# Design review: a minibinder against a Planctomycetaceae AIG2-like protein

A loop tyrosine, with a proline beside it, stands out at this site on the gamma-glutamylcyclotransferase AIG2-like domain-containing protein from a Planctomycetaceae bacterium. The starting design, a 65-residue minibinder, meets it with its second and third helices. Every structure and every effect on binding here is a computational prediction rather than a measurement.

Target sequence: MESARALTTAEQLRQDAPMATPDQTCNPRTSPQGVFVYGTLQQGEERAGAWPRSPRSRQQATARGILFDLGPYPAMLPGNDLVGGEFCEITTLDMPATLQVLDHIEGYNQGDANLYERRVIACYLETGKTVSAYTYFLAQSDRTHALDKVAAGSDGIHRWRRGSLCRTTEQ

Starting binder: SLEEIMREIAKGKSYDDADLALKRSFEKGLLSSKQFSRFYRAISEHFSSGGRDPEELFRRLRAAQ

A model of the two together, with the target as the first chain:
Amino acid sequence: MESARALTTAEQLRQDAPMATPDQTCNPRTSPQGVFVYGTLQQGEERAGAWPRSPRSRQQATARGILFDLGPYPAMLPGNDLVGGEFCEITTLDMPATLQVLDHIEGYNQGDANLYERRVIACYLETGKTVSAYTYFLAQSDRTHALDKVAAGSDGIHRWRRGSLCRTTEQ
Amino acid sequence: SLEEIMREIAKGKSYDDADLALKRSFEKGLLSSKQFSRFYRAISEHFSSGGRDPEELFRRLRAAQ
């Protein structure tokens, strides 16, 4: 089954991106010090308590992508919209265990076809700083439906929030 | 089949295992959003109550379908 005829190019571009690994495209101290979350892992959302260790800090942030509402949860594809979420600071000591848990939740590198793929992305903090963060993009999937894009708010930022999940699960 | 989907979910030894199996079936287009929500609640209730028996989880899923 071909999941998306129009998505093949996006999948190839994502695979061929110059920033294919976390450490190869950045300055020498380049391992991300946090995770960008935009869905159920955010404060106030259903999986906010799933972290194996609480992040050292959380702050509002944006990243470039295209945000979709899958119903019970969101997904992001590469793109140029501003997606709103949280930068969750994770110490170097906590990062391996954190990624192992998040990879499991997101279905990345679990022995089957990936549900989401972990990548490193630029993350824009409210302080004006830009940092690297791990985040999860939707992998190529057997899903054949068009994805419902999350609309931008009045500030031009696309956010998936607790109301979206509640509204979806109440159909 | 829906029974095969429910059996696959019920093999999950933890909340995260069962949730991942549910999400995989949903991403394949095998479940409606309503079915996803009902199974998600069944999984959540089972593990939050301390459930560990795969047959009990399967029965919860079947009752929720």

That tyrosine, target Tyr73, is initially surrounded by binder Lys23, Phe26, Glu27 and Phe36. Nearby, binder Asp16 and Asp19 form salt bridges with target Arg47, and binder Tyr40 hydrogen-bonds to target Glu46. All changes are made in the binder, and each mutant is compared with its parent, the best design up to that point.

## 1. Lys23 to Ile and Arg24 to Val

Applied to this binder, Lys23 to Ile with Arg24 to Val is predicted to be highly detrimental to binding. In the parent, these helix 2 residues hydrogen-bond to the target backbone, Lys23 at Ile105 and Arg24 at Ala113. The lysine also lies against target Tyr73 and Leu115.

Short, branched hydrocarbon side chains cannot make those bonds, which may explain the loss. However, the mutant cannot be placed reliably on the target, and neither change can be blamed alone. The parent stays.

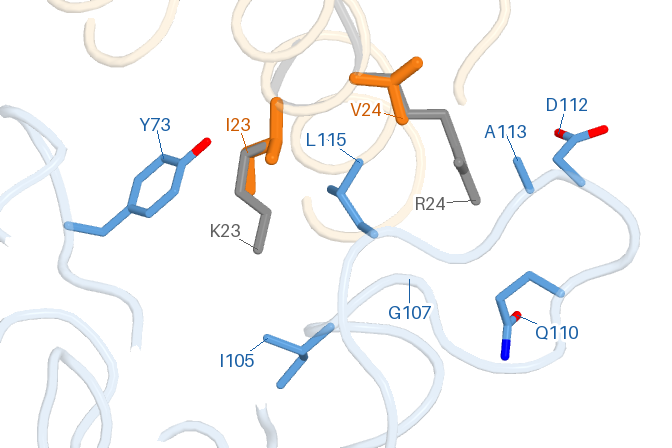
Lys23 to Ile and Arg24 to Val are overlaid on the parent's pose, with old side chains gray, new ones orange and target residues, including Tyr73, Ile105 and Ala113, blue. Each close-up shows one of several predicted models, with close polar atoms joined by dashes; only those that persist from model to model count as bonds in the text.

## 2. Leu20 to Ser

If we introduce Leu20 to Ser, we can expect much looser binding. Binder Leu20 rests on target Gly107, whose lack of a side chain lets a hydrophobic group approach the backbone closely. Serine is probably too small and polar to cover that patch, though this mutant also lacks a trustworthy pose. Leucine is retained.

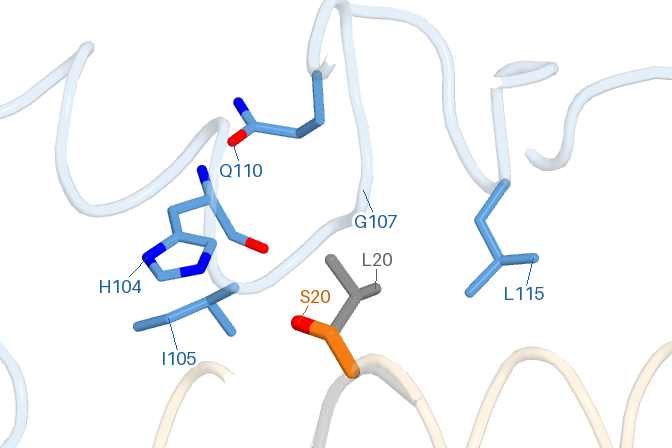
Leu20 to Ser is overlaid on the parent's pose near target Ile105, Gly107 and Leu115.

## 3. Asp16 to Glu

The thing to know about Asp16 to Glu is that it leaves the predicted binding about where it was. The longer side chain still touches target His104 but gives up the salt bridge to target Arg47. Elsewhere, binder Glu27 trades its salt bridge with target Arg143 for a hydrogen bond to target Tyr116. Either these charge pairs contribute little or the new bond compensates. Asp16 stays.

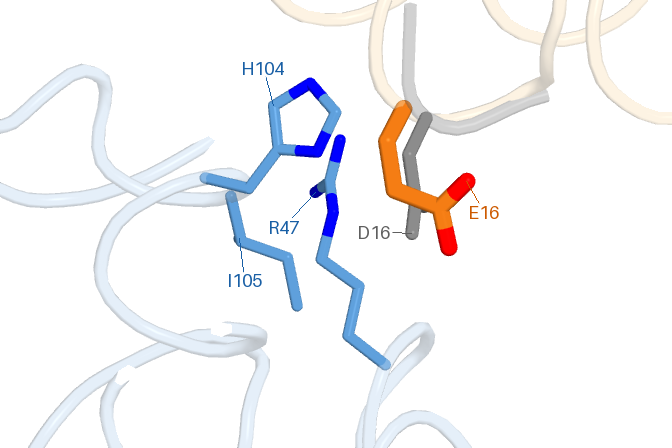
Asp16 to Glu is shown with target Arg47, His104 and Ile105.

## 4. Glu27 to Met and Phe36 to Met

Computed against the parent, Glu27 to Met with Phe36 to Met is positive for binding. On helix 2, Glu27 hydrogen-bonds to target Tyr73 and pairs with target Arg143, whereas Met27 lies against target Leu115 and Leu138. On helix 3, Met36 keeps the phenylalanine's contacts with target Pro72 and Tyr73.

The pose also shifts. Binder Tyr40 takes over from Phe26 against target Pro72 and Tyr73, and binder Ser44 gains a hydrogen bond to target Glu46. A flexible nonpolar side chain plausibly suits the target's leucines better than a carboxylate does, but the effects of the two changes cannot be separated. Both carry forward.

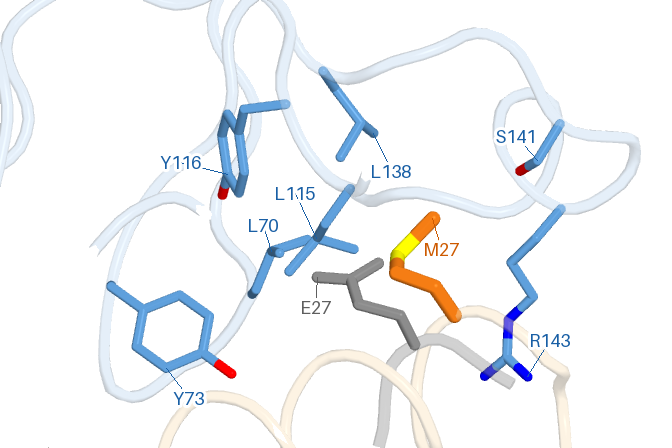
Glu27 to Met is shown with target Tyr73, Leu115, Leu138 and Arg143.

## 5. Arg24 to Thr

With Arg24 to Thr, predicted binding suffers. Arginine reaches the backbone of target Ala113, while threonine only grazes target Leu115. Binder Asp16 picks up contact with target His104, apparently too little to compensate. The likely lesson is that this position needs a long hydrogen-bond donor. The parent keeps Arg24.

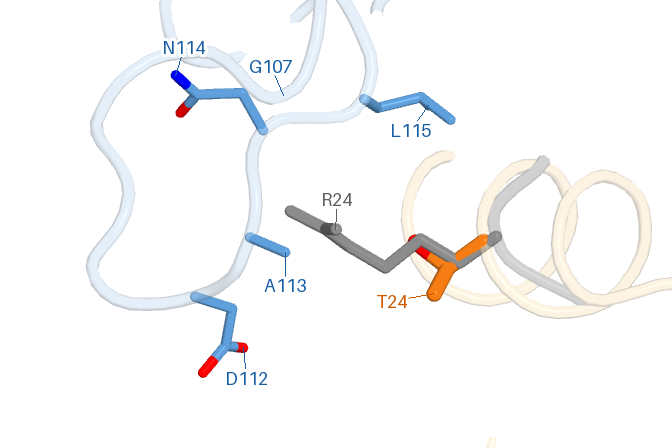
Arg24 to Thr is shown beside target Asp112, Ala113, Asn114 and Leu115.

## 6. Tyr40 to His

If Tyr40 to His is tested, it is expected to come out ahead of the parent. This helix 3 histidine preserves the hydrogen bond to target Glu46 and the contacts with target Pro72 and Tyr73, but no longer presses against Glu46. Meanwhile, binder Asp19 comes to touch target Tyr73 and hydrogen-bond with it. The smaller ring may let neighbouring side chains settle around the target tyrosine while still offering the glutamate a donor. His40 is adopted.

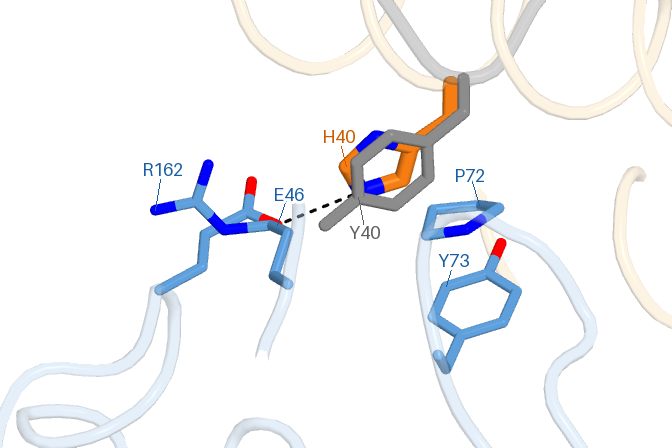
Tyr40 to His is shown with target Glu46, Pro72 and Tyr73.

## 7. Lys23 to Arg and Ser37 to Glu

Applied together, Lys23 to Arg and Ser37 to Glu are predicted to benefit binding. Arg23 retains the lysine's contacts with target Tyr73, Leu115 and the Ile105 backbone, and adds a salt bridge to target Glu106. On helix 3, Ser37 only skims target Gly71 and Pro72, whereas Glu37 leans on that proline and pairs with target Arg162.

Each change supplies a complementary charge, so either or both could account for the gain. Both enter the parent.

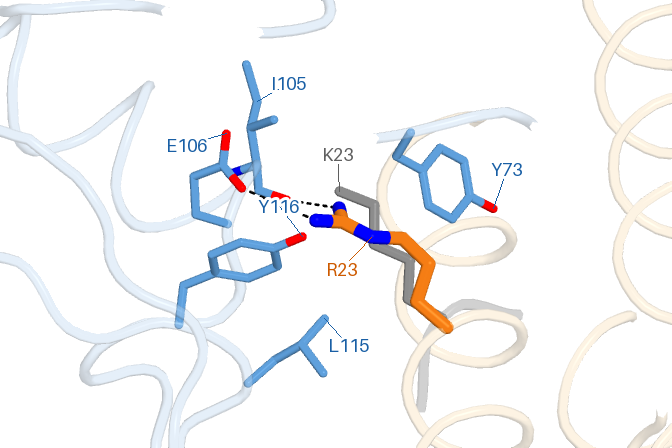
Lys23 to Arg is shown with target Tyr73, Ile105, Glu106 and Leu115.

## 8. Asp19 to Ser

If we introduce Asp19 to Ser, the prediction is tighter binding. In this parent, Asp19 on helix 2 no longer pairs with target Arg47, and instead touches and hydrogen-bonds to target Tyr73. Serine keeps the hydrogen bond with less bulk, and binder Tyr15 gains contact with target Glu46. A neutral hydroxyl may do the job without the cost of stripping water from an unpaired charge. Ser19 carries forward.

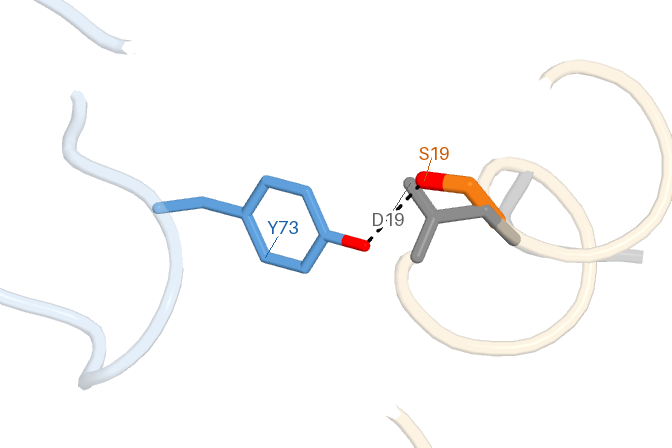
Asp19 to Ser is shown next to target Tyr73.

## 9. Ser19 to Leu

Ser19 to Leu weakens the modelled interaction with the target. Leucine's side chain cannot hydrogen-bond to target Tyr73 and finds no lasting contact of its own. Binder His40 also loses a hydrogen bond that it makes to Tyr73 in the parent, and binder Ser44 loses its bond to target Glu46.

New contacts elsewhere, including binder Met36 against target Leu70, do not appear to make up for this disturbed polar network. Serine stays.

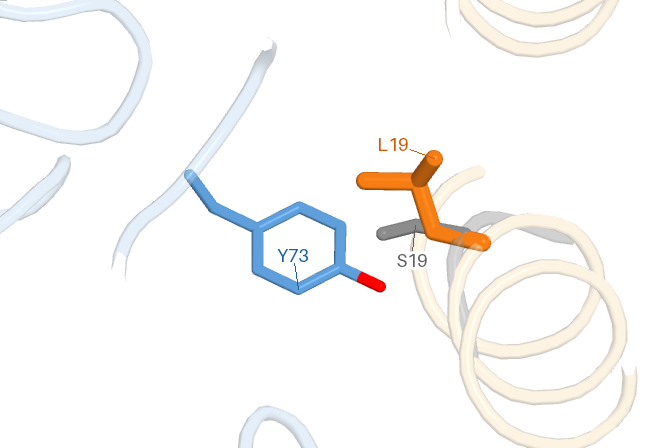
Ser19 to Leu is shown next to target Tyr73.

## 10. Glu37 to Asp

Computed against the parent, Glu37 to Asp is essentially flat for binding. The shorter acid still reaches target Arg162, suggesting that charge matters more than length here. Binder Arg24 gains contact with target Leu115, while binder His40 loses its hydrogen bond to target Tyr73. The parent keeps Glu37.

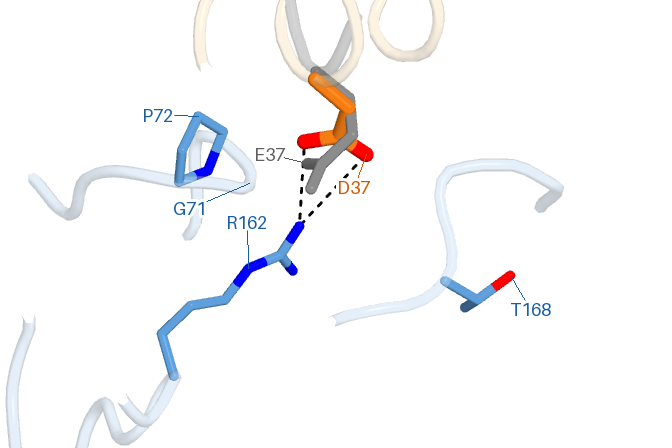
Glu37 to Asp is shown with target Gly71, Pro72, Arg162 and Thr168.

## 11. Arg24 to Ile and His40 to Thr

With Arg24 to Ile and His40 to Thr, predicted binding suffers badly. Ile24 loses the bond to the target's Ala113 backbone and merely brushes target Leu115. Thr40 still touches target Pro72, but lacks histidine's hydrogen bonds to target Glu46 and Tyr73. Binder Tyr15 and Asp16 also lose some packing.

Polar anchors disappear from both helices at once, which probably explains the size of the drop, although each change's share is unknown. Neither is kept.

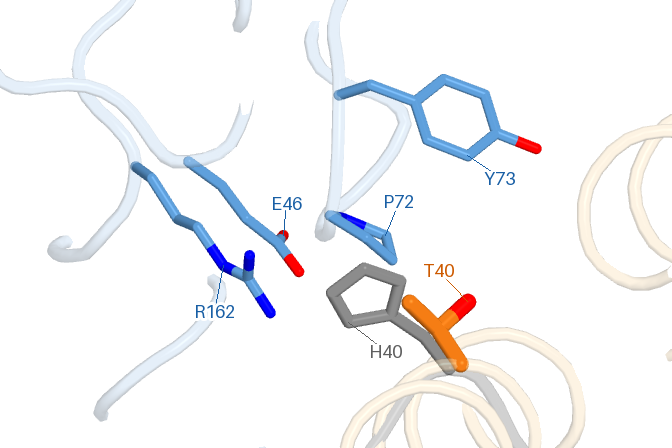
His40 to Thr is shown with target Glu46, Pro72 and Tyr73.

## 12. Arg24 to Met and Phe26 to Ile

If Arg24 to Met and Phe26 to Ile are tested together, they are expected to fall far behind the parent. Met24 lies against target Leu115 but cannot donate the hydrogen bond to target Ala113. Ile26, also on helix 2, keeps contact with target Leu70 and adds target Tyr73, while binder Tyr15 loses its packing against target Glu46.

Extra nonpolar contact seems a poor substitute for the arginine's bond, though losing the aromatic ring of Phe26 may also matter. The parent stands.

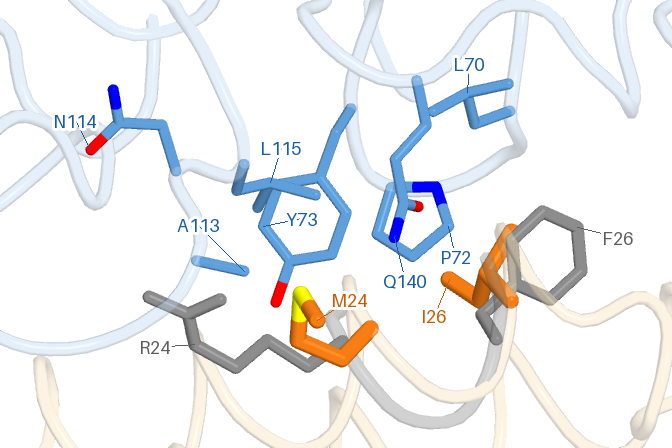
Phe26 to Ile and Arg24 to Met are shown with target Leu70, Tyr73, Ala113 and Leu115.

## 13. Glu37 to Tyr

Applied to this binder, Glu37 to Tyr is predicted to be detrimental to binding. The ring spreads across target Gly71, Pro72 and Cys166, but the salt bridge to target Arg162 is gone. Given that aspartate is tolerated, the charge pair appears to be worth more than the added surface. Glu37 remains.

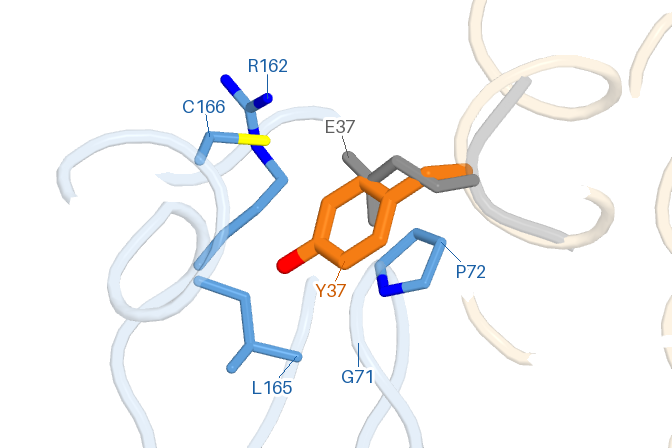
Glu37 to Tyr is shown with target Gly71, Pro72, Arg162 and Cys166.

## 14. Leu20 to Phe and Glu37 to Lys

If we introduce Leu20 to Phe with Glu37 to Lys, we can expect much looser binding. Phe20 touches target Gly107 and Leu115, as leucine does, but neighbouring binder Arg24 leaves the target's Ala113 backbone to pair with target Asp112. Lys37 makes only glancing contact with target Pro72 and replaces the partner of target Arg162 with a like charge. Either change could hurt, and neither carries forward.

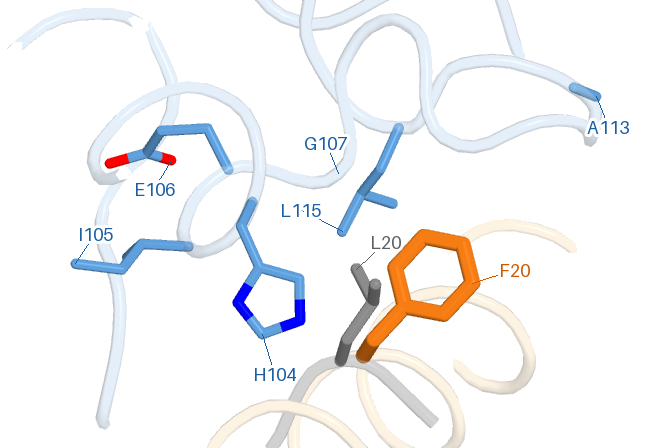
Leu20 to Phe is shown with target Gly107, Ala113 and Leu115.

## 15. Leu20 to Phe

On its own, Leu20 to Phe weakens the predicted interaction. Contacts with target Gly107 and Leu115 persist, yet binder Arg24 again loses its bond to target Ala113. The larger ring may displace the arginine, which sits one helical turn away. The drop is smaller than in the preceding mutant, implying that Glu37 to Lys adds a penalty there. Leu20 stays.

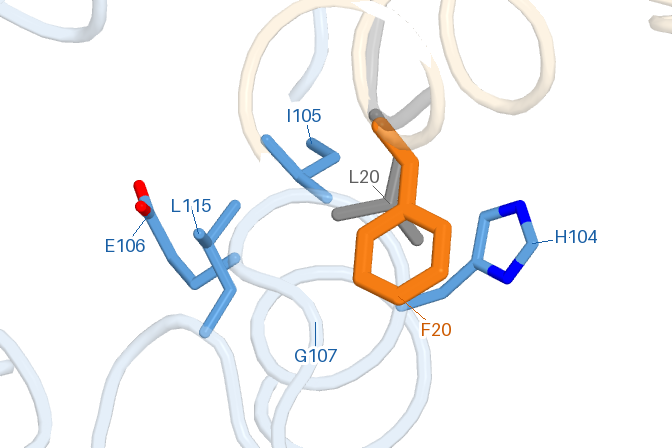
Leu20 to Phe is shown with target His104, Ile105, Gly107 and Leu115.

## 16. Asp16 to Asn and Arg23 to Pro

Computed against the parent, Asp16 to Asn with Arg23 to Pro is strongly negative for binding. Asn16 reduces the salt bridge with target Arg47 to a hydrogen bond. Pro23 still touches target Tyr73 and Leu115, but loses both the bond to the target's Ile105 backbone and the salt bridge to target Glu106. Packing around binder Leu20 and Phe26 also rearranges.

Proline tends to distort a helix, making it the likelier cause, although this mutant does not isolate it. Neither change is kept.

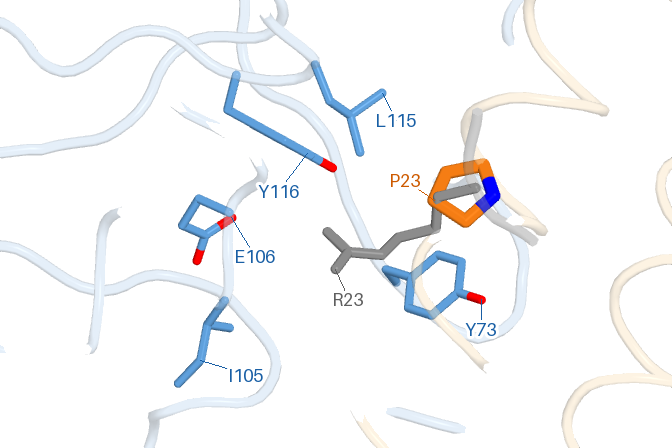
Arg23 to Pro is shown with target Tyr73, Ile105, Glu106 and Leu115.

## The resulting design

The best design is mutant 8, which has a confidently modelled interface and is predicted to bind far better than the start. It carries Asp19 to Ser, Lys23 to Arg, Glu27 to Met, Phe36 to Met, Ser37 to Glu and Tyr40 to His.

Final binder: SLEEIMREIAKGKSYDDASLALRRSFMKGLLSSKQMERFHRAISEHFSSGGRDPEELFRRLRAAQ

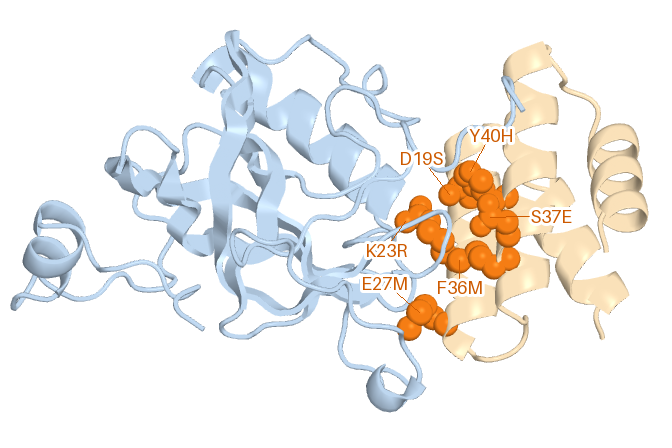
The whole final complex is shown with the target pale blue, the binder pale orange and side chains that differ from the start as orange spheres.

## What this target wants

Around target Pro72 and Tyr73, the predictions favor compact hydrogen-bonding side chains: serine at binder position 19, and histidine at 40, where it also reaches target Glu46. Beside them, methionines at binder positions 27 and 36 are favored as a pair, the first against target Leu115, Leu138 and Leu147 and the second against the proline and tyrosine.

Along the target's exposed backbone, the predictions favor long donors, with binder Arg23 bonding to target Ile105 and binder Arg24 to target Ala113. Binder position 20 is best served by a medium-sized hydrophobic residue, leucine, over target Gly107. Binder position 37 suits either acid opposite target Arg162, and position 16 also tolerates either acid in the starting design.

The predictions argue against replacing binder Arg24, since every mutant lacking it falls behind. They also disfavor serine or phenylalanine at binder position 20, leucine at 19 and loss of the negative charge at 37. Isoleucine or proline at 23 and threonine at 40 look best avoided too, though that evidence comes only from paired changes. Above all, they favor keeping the hydrogen bonds to the target's backbone over exchanging them for more nonpolar contact.